Researcher: A methionine lies on a strand of our target, a bacterial integron gene cassette protein, with nonpolar side chains of a 63-residue minibinder gathered around it.

The target sequence is: MVICFHFIYMRNIPLEKELSIIPHLYSTEKIPLSEKWVYLHFFLHDCHWFIVEYDRIDRLFFCFTILNGDKLNAEWGYTSFDELISMKSDQFKIEIEKDVFFIPRQVKYIPEISKCDFNNFC

The starting binder is: MKIIVQPLRYRVLIKNDDGTWDTFEVTREEARQIRAEAKDDLLPDGRLRPYRISPILQLIVTQ

Structure prediction before any mutation:
């Protein structure tokens, strides 16, 4: 069978369908922080990126970022899609992962964010 | 093994008076200063200067 099990596993690349539903940059600014919808979750160890807006031209995410498990300094900010998915160490075989079990939901229903002071901005 | 992600620098994108955009990298303290001053930073036509600040993240892995 020509379509055998040749899988190109792209651990950190969202499907086009997943990207197309994400609101444009700034379009959720009138929505209260706790009510914003998160569409994607990337992680690496105890670092997390929760994606709320996306710009296809600049390939830029607006997201809530938790670095190194630091809930006090977690903050809203902008992160390059390309920089994020290329974050890796070949020597230690570490790379950013896309959470394949994440289903879009509001910030207030995400325990990892709710445990932070999510009023901080970069 | 220790895994750390650090925002050592920040990329600023800012609109000039002539309508063109500049981009440059700053330290965290400089980014905080730009943000603090932005509320009073007007274009010649009186509108607030458009800008964006993004962390430049560095992955550090050690044994």
């Amino acid at each position: 069978m020509v379509i055998c099990f040749h899988f190109i596993y792209m651990r950190n690349i969202p499907l086009e369908k997943e990207l197309s539903i994400i609101p444009h940059l700034y379009s959720t600014e009138k929505i209260p922080l706790s009510e914003k919808w998160v569409y994607l979750h990337f992680f690496l160890h105890d670092c997390h990126w929760f994606i709320v807006e996306y710009d296809r031209i600049d390939r830029l995410f607006f997201c809530f970022t938790i670095l190194n498990g630091d809930k006090l300094n977690a903050e809203w900010g902008y992160t390059s899609f390309d920089e994020l998915i290329s974050m890796k160490s070949d020597q230690f075989k570490i790379e950013i992962e896309k959470d394949v079990f994440f289903i879009p939901r509001q910030v207030k229903y995400i325990p990892e964010i709710s445990k932070c002071d999510f009023n901080n901005f970069c | 093994m220790k895994i750390i992600v650090q925002p050592l620098r920040y990329r600023v994108l800012i609109k000039n008076d002539d309508g063109t955009w500049d981009t440059f990298e700053v330290t965290r303290e400089e980014a905080r200063q730009i943000r603090a001053e932005a509320k009073d930073d007007l274009l010649p036509d009186g509108r607030l200067r458009p800008y964006r600040i993004s962390p430049i993240l560095q992955l550090i892995v050690t044994q």

Modeller: That is the target's M87. All structures and binding outcomes here are computational estimates, with no measurement behind them. Each round compares one mutation with the parent sequence, meaning the best design so far.

Researcher: What does R35K do in the binder's helix?

Modeller: The predicted effect is positive. Arginine lies against the target's C122 and hydrogen bonds to its backbone. Lysine still touches C122 but bonds to the backbone of F121, so the shorter cation may fit this chain end better. R35K joins the parent sequence.

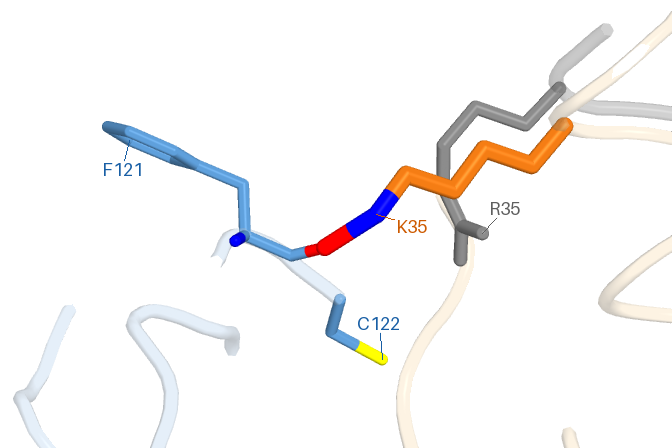
R35K beside target F121 and C122, with the old side chain gray, the new one orange and target residues blue. Each close-up shows one of several predicted models, with close polar atoms joined by dashes; a bond that most other predictions lack is treated as absent in the text.

Researcher: And V5Q, on the binder's first strand?

Modeller: It ranks lower. Valine nestles among the target's C47, L67 and M87, with a backbone hydrogen bond to N68, whereas glutamine only grazes L67. The binder shifts, and its R11 loses a salt bridge to target E83. A polar amide probably suits this greasy patch poorly.

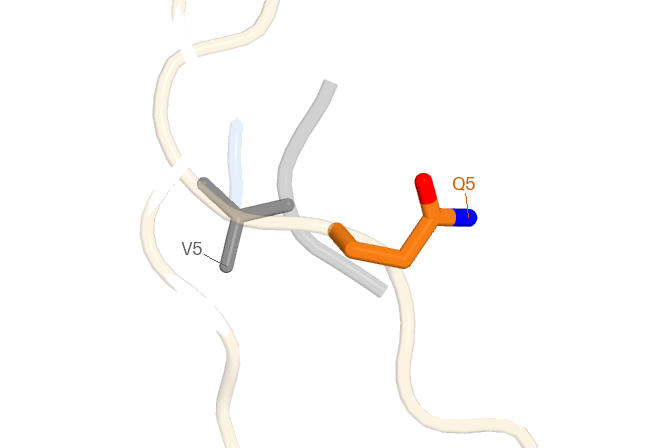
V5Q, with the old binder laid onto the new pose.

Researcher: What about V5I at the same position?

Modeller: That is predicted to be harmless, though no improvement. Isoleucine preserves valine's contacts and also reaches the target's W49. The patch seems to accept either branched hydrocarbon, and the parent sequence keeps valine.

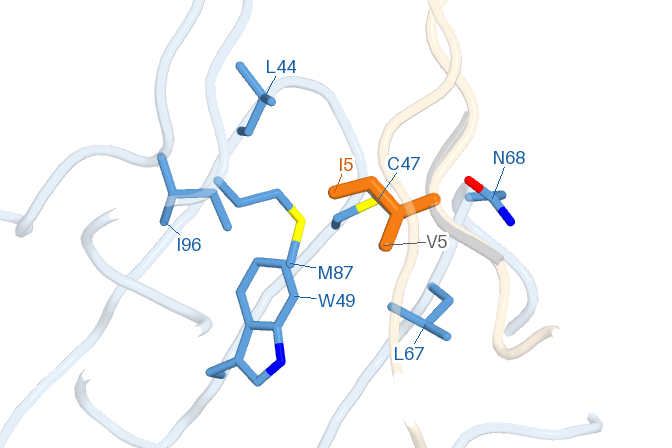
V5I among target residues including C47, W49, L67, N68 and M87.

Researcher: How does I3W, earlier on that strand, fare?

Modeller: It is predicted to bind far worse. Isoleucine fits against the target's L44, H45 and I94. With tryptophan, the binder cannot be placed reliably, so there are no new contacts to interpret. The double ring may be too bulky for this spot.

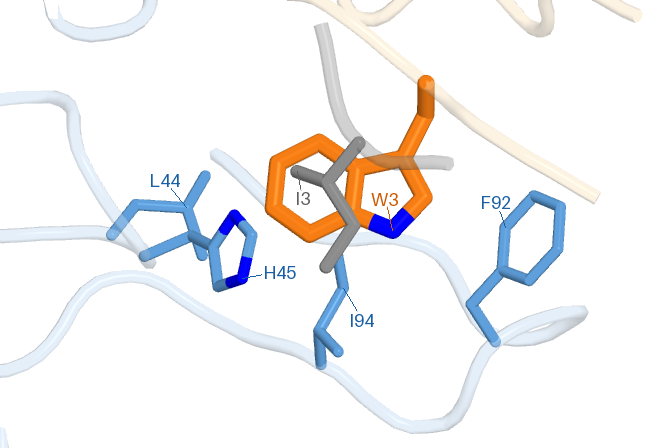
I3W with target L44, H45, F92 and I94.

Researcher: Back in the helix, what happens with K35P?

Modeller: The predicted effect is negative. Proline loses lysine's hydrogen bond to target F121 and hardly reaches C122. Binder R28 and R32 gain salt bridges to target E75, but binder R52 comes away from target Y78. Proline cannot donate a hydrogen bond and may also strain the helix.

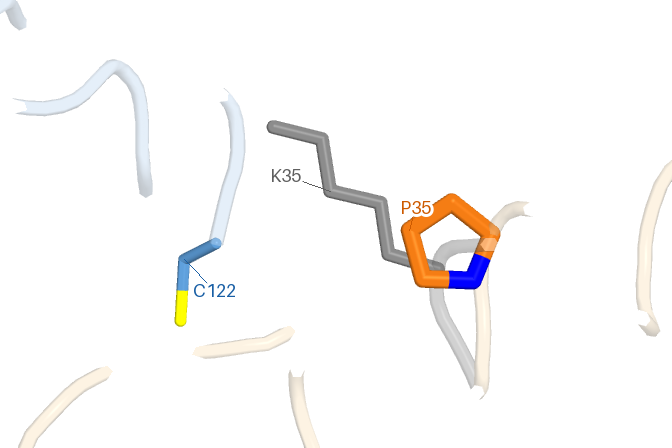
K35P near target C122, with the old binder laid onto the new pose.

Researcher: What about L59K, on the binder's third strand?

Modeller: It ranks far lower. Leucine rests against the target's L44, M87 and K88, while the lysine variant has no dependable placement. A likely cause is that it puts a positive charge on a largely nonpolar surface, next to another lysine.

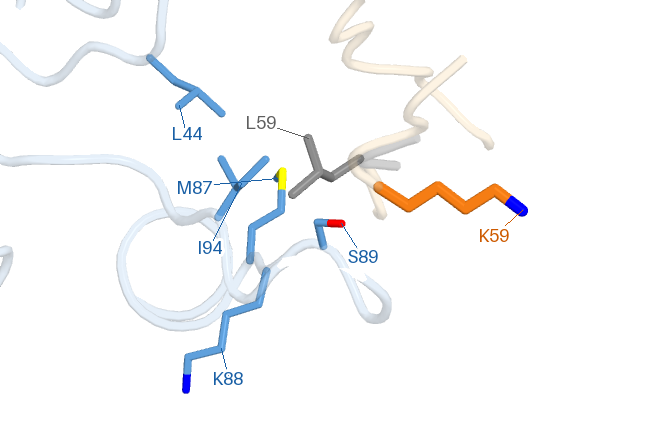
L59K with target L44, M87, K88, S89 and I94.

Researcher: And R11N, on the first strand?

Modeller: This mutation is predicted to be harmful. Arginine forms a salt bridge with the target's E83, while the shorter, neutral asparagine makes no lasting contact. Binder K35 gains packing against target F121, which apparently cannot make up for the lost charge pair.

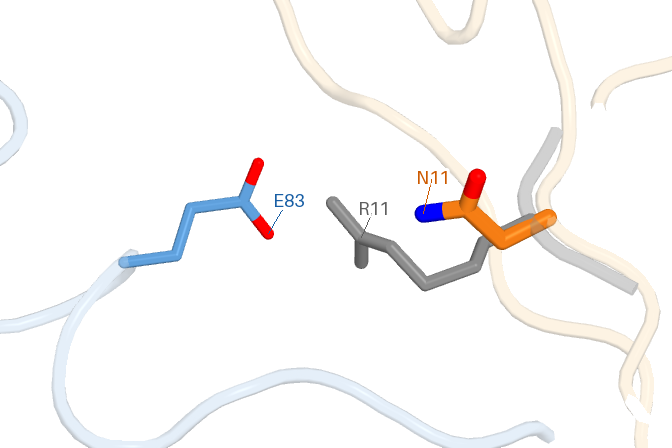
R11N near target E83.

Researcher: What comes of P50K, in the loop before the third strand?

Modeller: It ranks far higher. Proline has no consistent contact with the target, whereas lysine lies against its Y26. Elsewhere, binder Y10 leaves target C122 to pack against and hydrogen bond with E75, and binder R32 gains a hydrogen bond to target N73. The benefit may come both from reaching the aromatic ring and from a freer loop that lets the binder settle differently. P50K is carried forward with R35K.

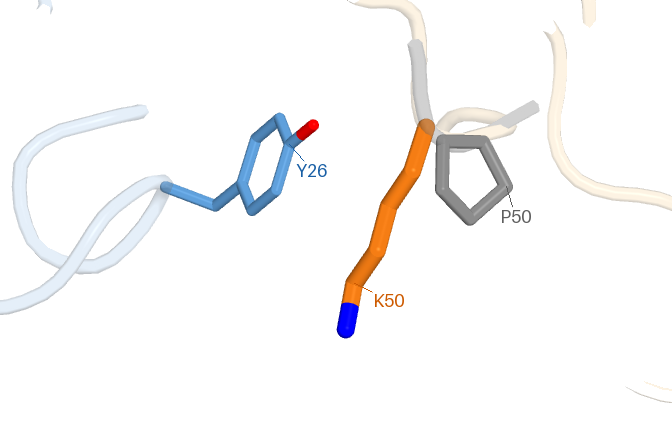
P50K beside target Y26, with the old binder laid onto the new pose.

Researcher: How does the round with R28D in the helix turn out?

Modeller: The predicted effect is strongly negative. In this parent sequence, R28 only skims the target's N73 and E75, and aspartate makes no stable contact, so direct contacts explain little. However, binder Y10 loses its hold on target E75, and binder M1 leaves target F92. A negative charge near E75 may repel it and unsettle the surrounding bonds.

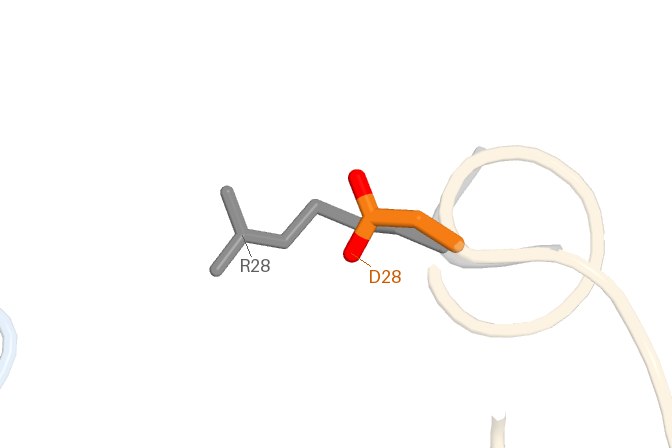
R28D, with the old binder laid onto the new pose.

Researcher: What does K35L do?

Modeller: It is predicted to bind worse. By now lysine makes a salt bridge to target E75 and hydrogen bonds to the backbones of W76 and F121. Leucine sits against F121 and C122 but can form none of those bonds. Binder R28 picks up a salt bridge to E75, while binder R32 loses a hydrogen bond to target N73. Packing alone seems a poor substitute for the charged tip.

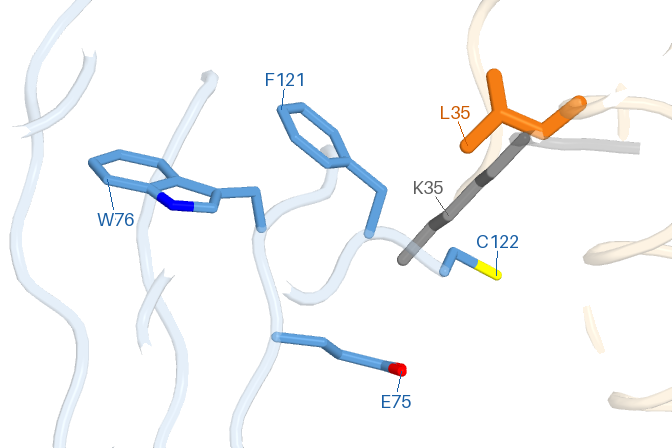
K35L with target E75, W76, F121 and C122.

Researcher: And R32F, about one helical turn away?

Modeller: That ranks lower. Arginine hydrogen bonds to the side chain and backbone of target N73, pairs with E75 and leans on F121. Phenylalanine merely rests against E75, and binder K35 loses its packing on F121. An uncharged ring presumably has little to offer these polar partners.

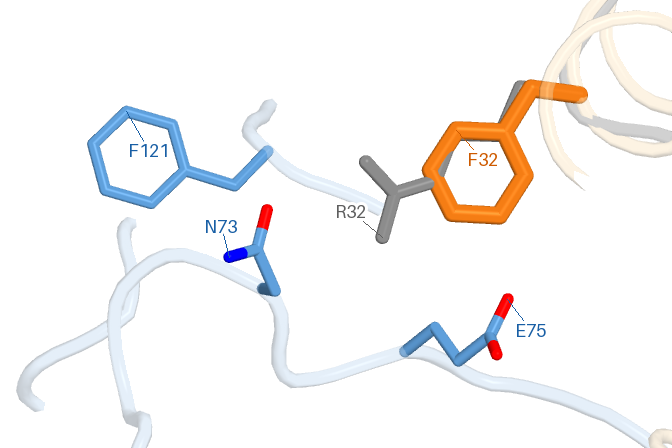
R32F with target N73, E75 and F121.

Researcher: On the third strand, what is the effect of Y51R?

Modeller: The ranking is essentially unchanged, so tyrosine stays. Both residues hydrogen bond to the target's Y26 through their own backbone, which probably explains why such different side chains serve equally well.

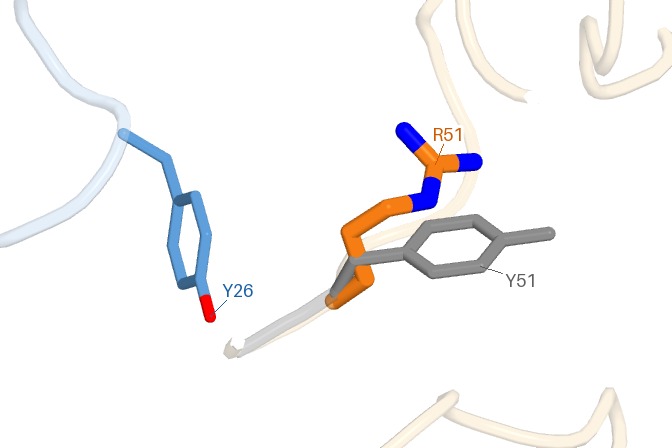
Y51R beside target Y26.

Researcher: What about I53V, further along?

Modeller: Its predicted effect is neutral. Isoleucine and valine make the same backbone-to-backbone hydrogen bond with the target's Y78. Both favor strands, and the extra carbon appears to matter little. The parent sequence retains isoleucine.

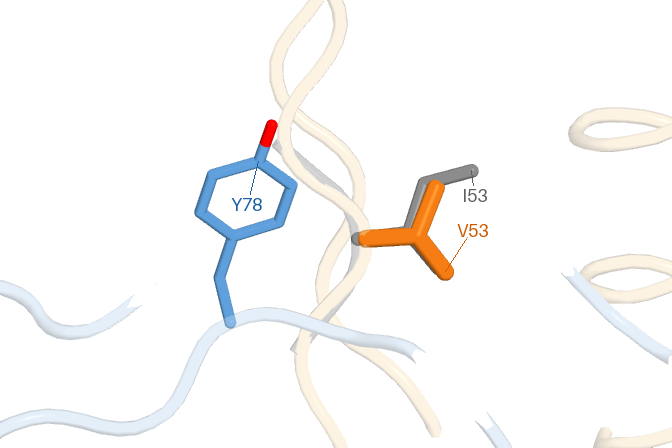
I53V beside target Y78.

Researcher: And L57Y, on the same strand?

Modeller: It is predicted to be very harmful. Leucine sits against the target's W49 and M87. Tyrosine keeps both, reaches L67, T79 and E83, and adds hydrogen bonds to W49 and, through its backbone, E83. Yet binder I3 loses target L44, and binder Y10 loses target E75. Making room for the larger ring may disturb the fit elsewhere, outweighing the local gains.

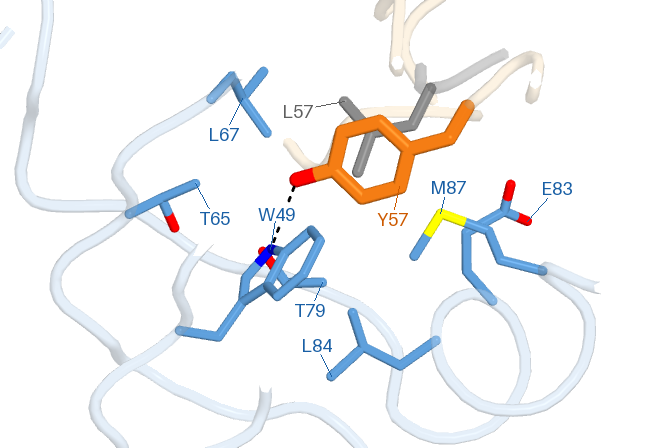
L57Y among target residues including W49, L67, T79, E83 and M87.

Researcher: How does K50R compare, back in the loop?

Modeller: It ranks about level with the parent sequence, so lysine remains. Arginine keeps the contact with target Y26 and adds a salt bridge to E29. Either long side chain seems able to cover the ring, and the added charge pair may gain little in competition with water.

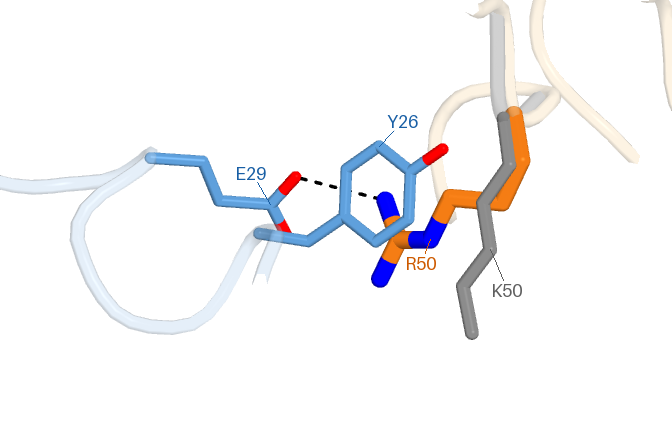
K50R with target Y26 and E29.

Researcher: What happens with I3K, on the first strand?

Modeller: Predicted binding is worse. Lysine gives up isoleucine's contacts with target L44, H45 and I94 and only brushes N68. The strand appears to slip, as binder I4 replaces V5 against target C47 and binder M1 leaves target F92. Taken with I3W, this suggests that the position needs both nonpolar character and moderate size.

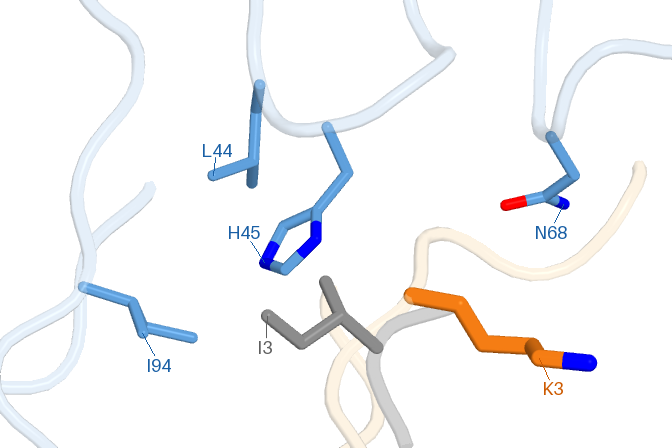
I3K with target L44, H45, N68 and I94.

Researcher: Which design comes out best overall?

Modeller: The one carrying R35K and P50K. It ranks far higher than the starting binder, and its interface is predicted with confidence.

Its sequence is: MKIIVQPLRYRVLIKNDDGTWDTFEVTREEARQIKAEAKDDLLPDGRLRKYRISPILQLIVTQ

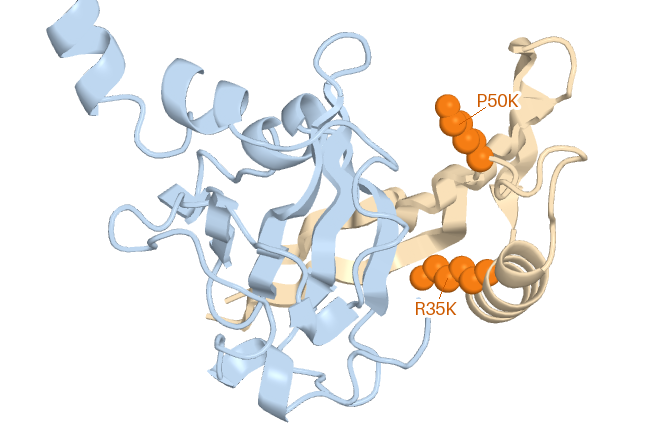
The whole final complex, with the target pale blue, the binder pale orange and the side chains from R35K and P50K as orange spheres.

Researcher: So what does this target want from a binder?

Modeller: The predictions favor moderately sized aliphatic side chains on the binder's strands: I3 against target L44, H45 and I94, then valine or isoleucine at position 5, along with L57 and L59, around target M87. They disfavor large rings at positions 3 and 57, lysine at 3 and 59, and glutamine at 5.

Around the target's N73, E75 and F121, they favor positively charged hydrogen bond donors on the binder's helix, namely R32 and K35, with lysine ahead of arginine, leucine and proline at 35. Binder Y10 also bonds to E75, though no mutation tests it directly. Binder R11 is preferred to asparagine near target E83, although that salt bridge is not among the final contacts. Phenylalanine at 32 is disfavored, and aspartate at 28 strongly so, even though R28 scarcely meets the target.

At binder position 50, the predictions prefer a long side chain that reaches target Y26, either lysine or arginine, to proline. Nearby, the untested binder R52 bonds to target Y26 and D58, while positions 51 and 53 bond through their backbones and tolerate the mutations tried. Across the site, the predictions favor matching size and charge while preserving the fit elsewhere, since added contacts alone need not raise a design's rank.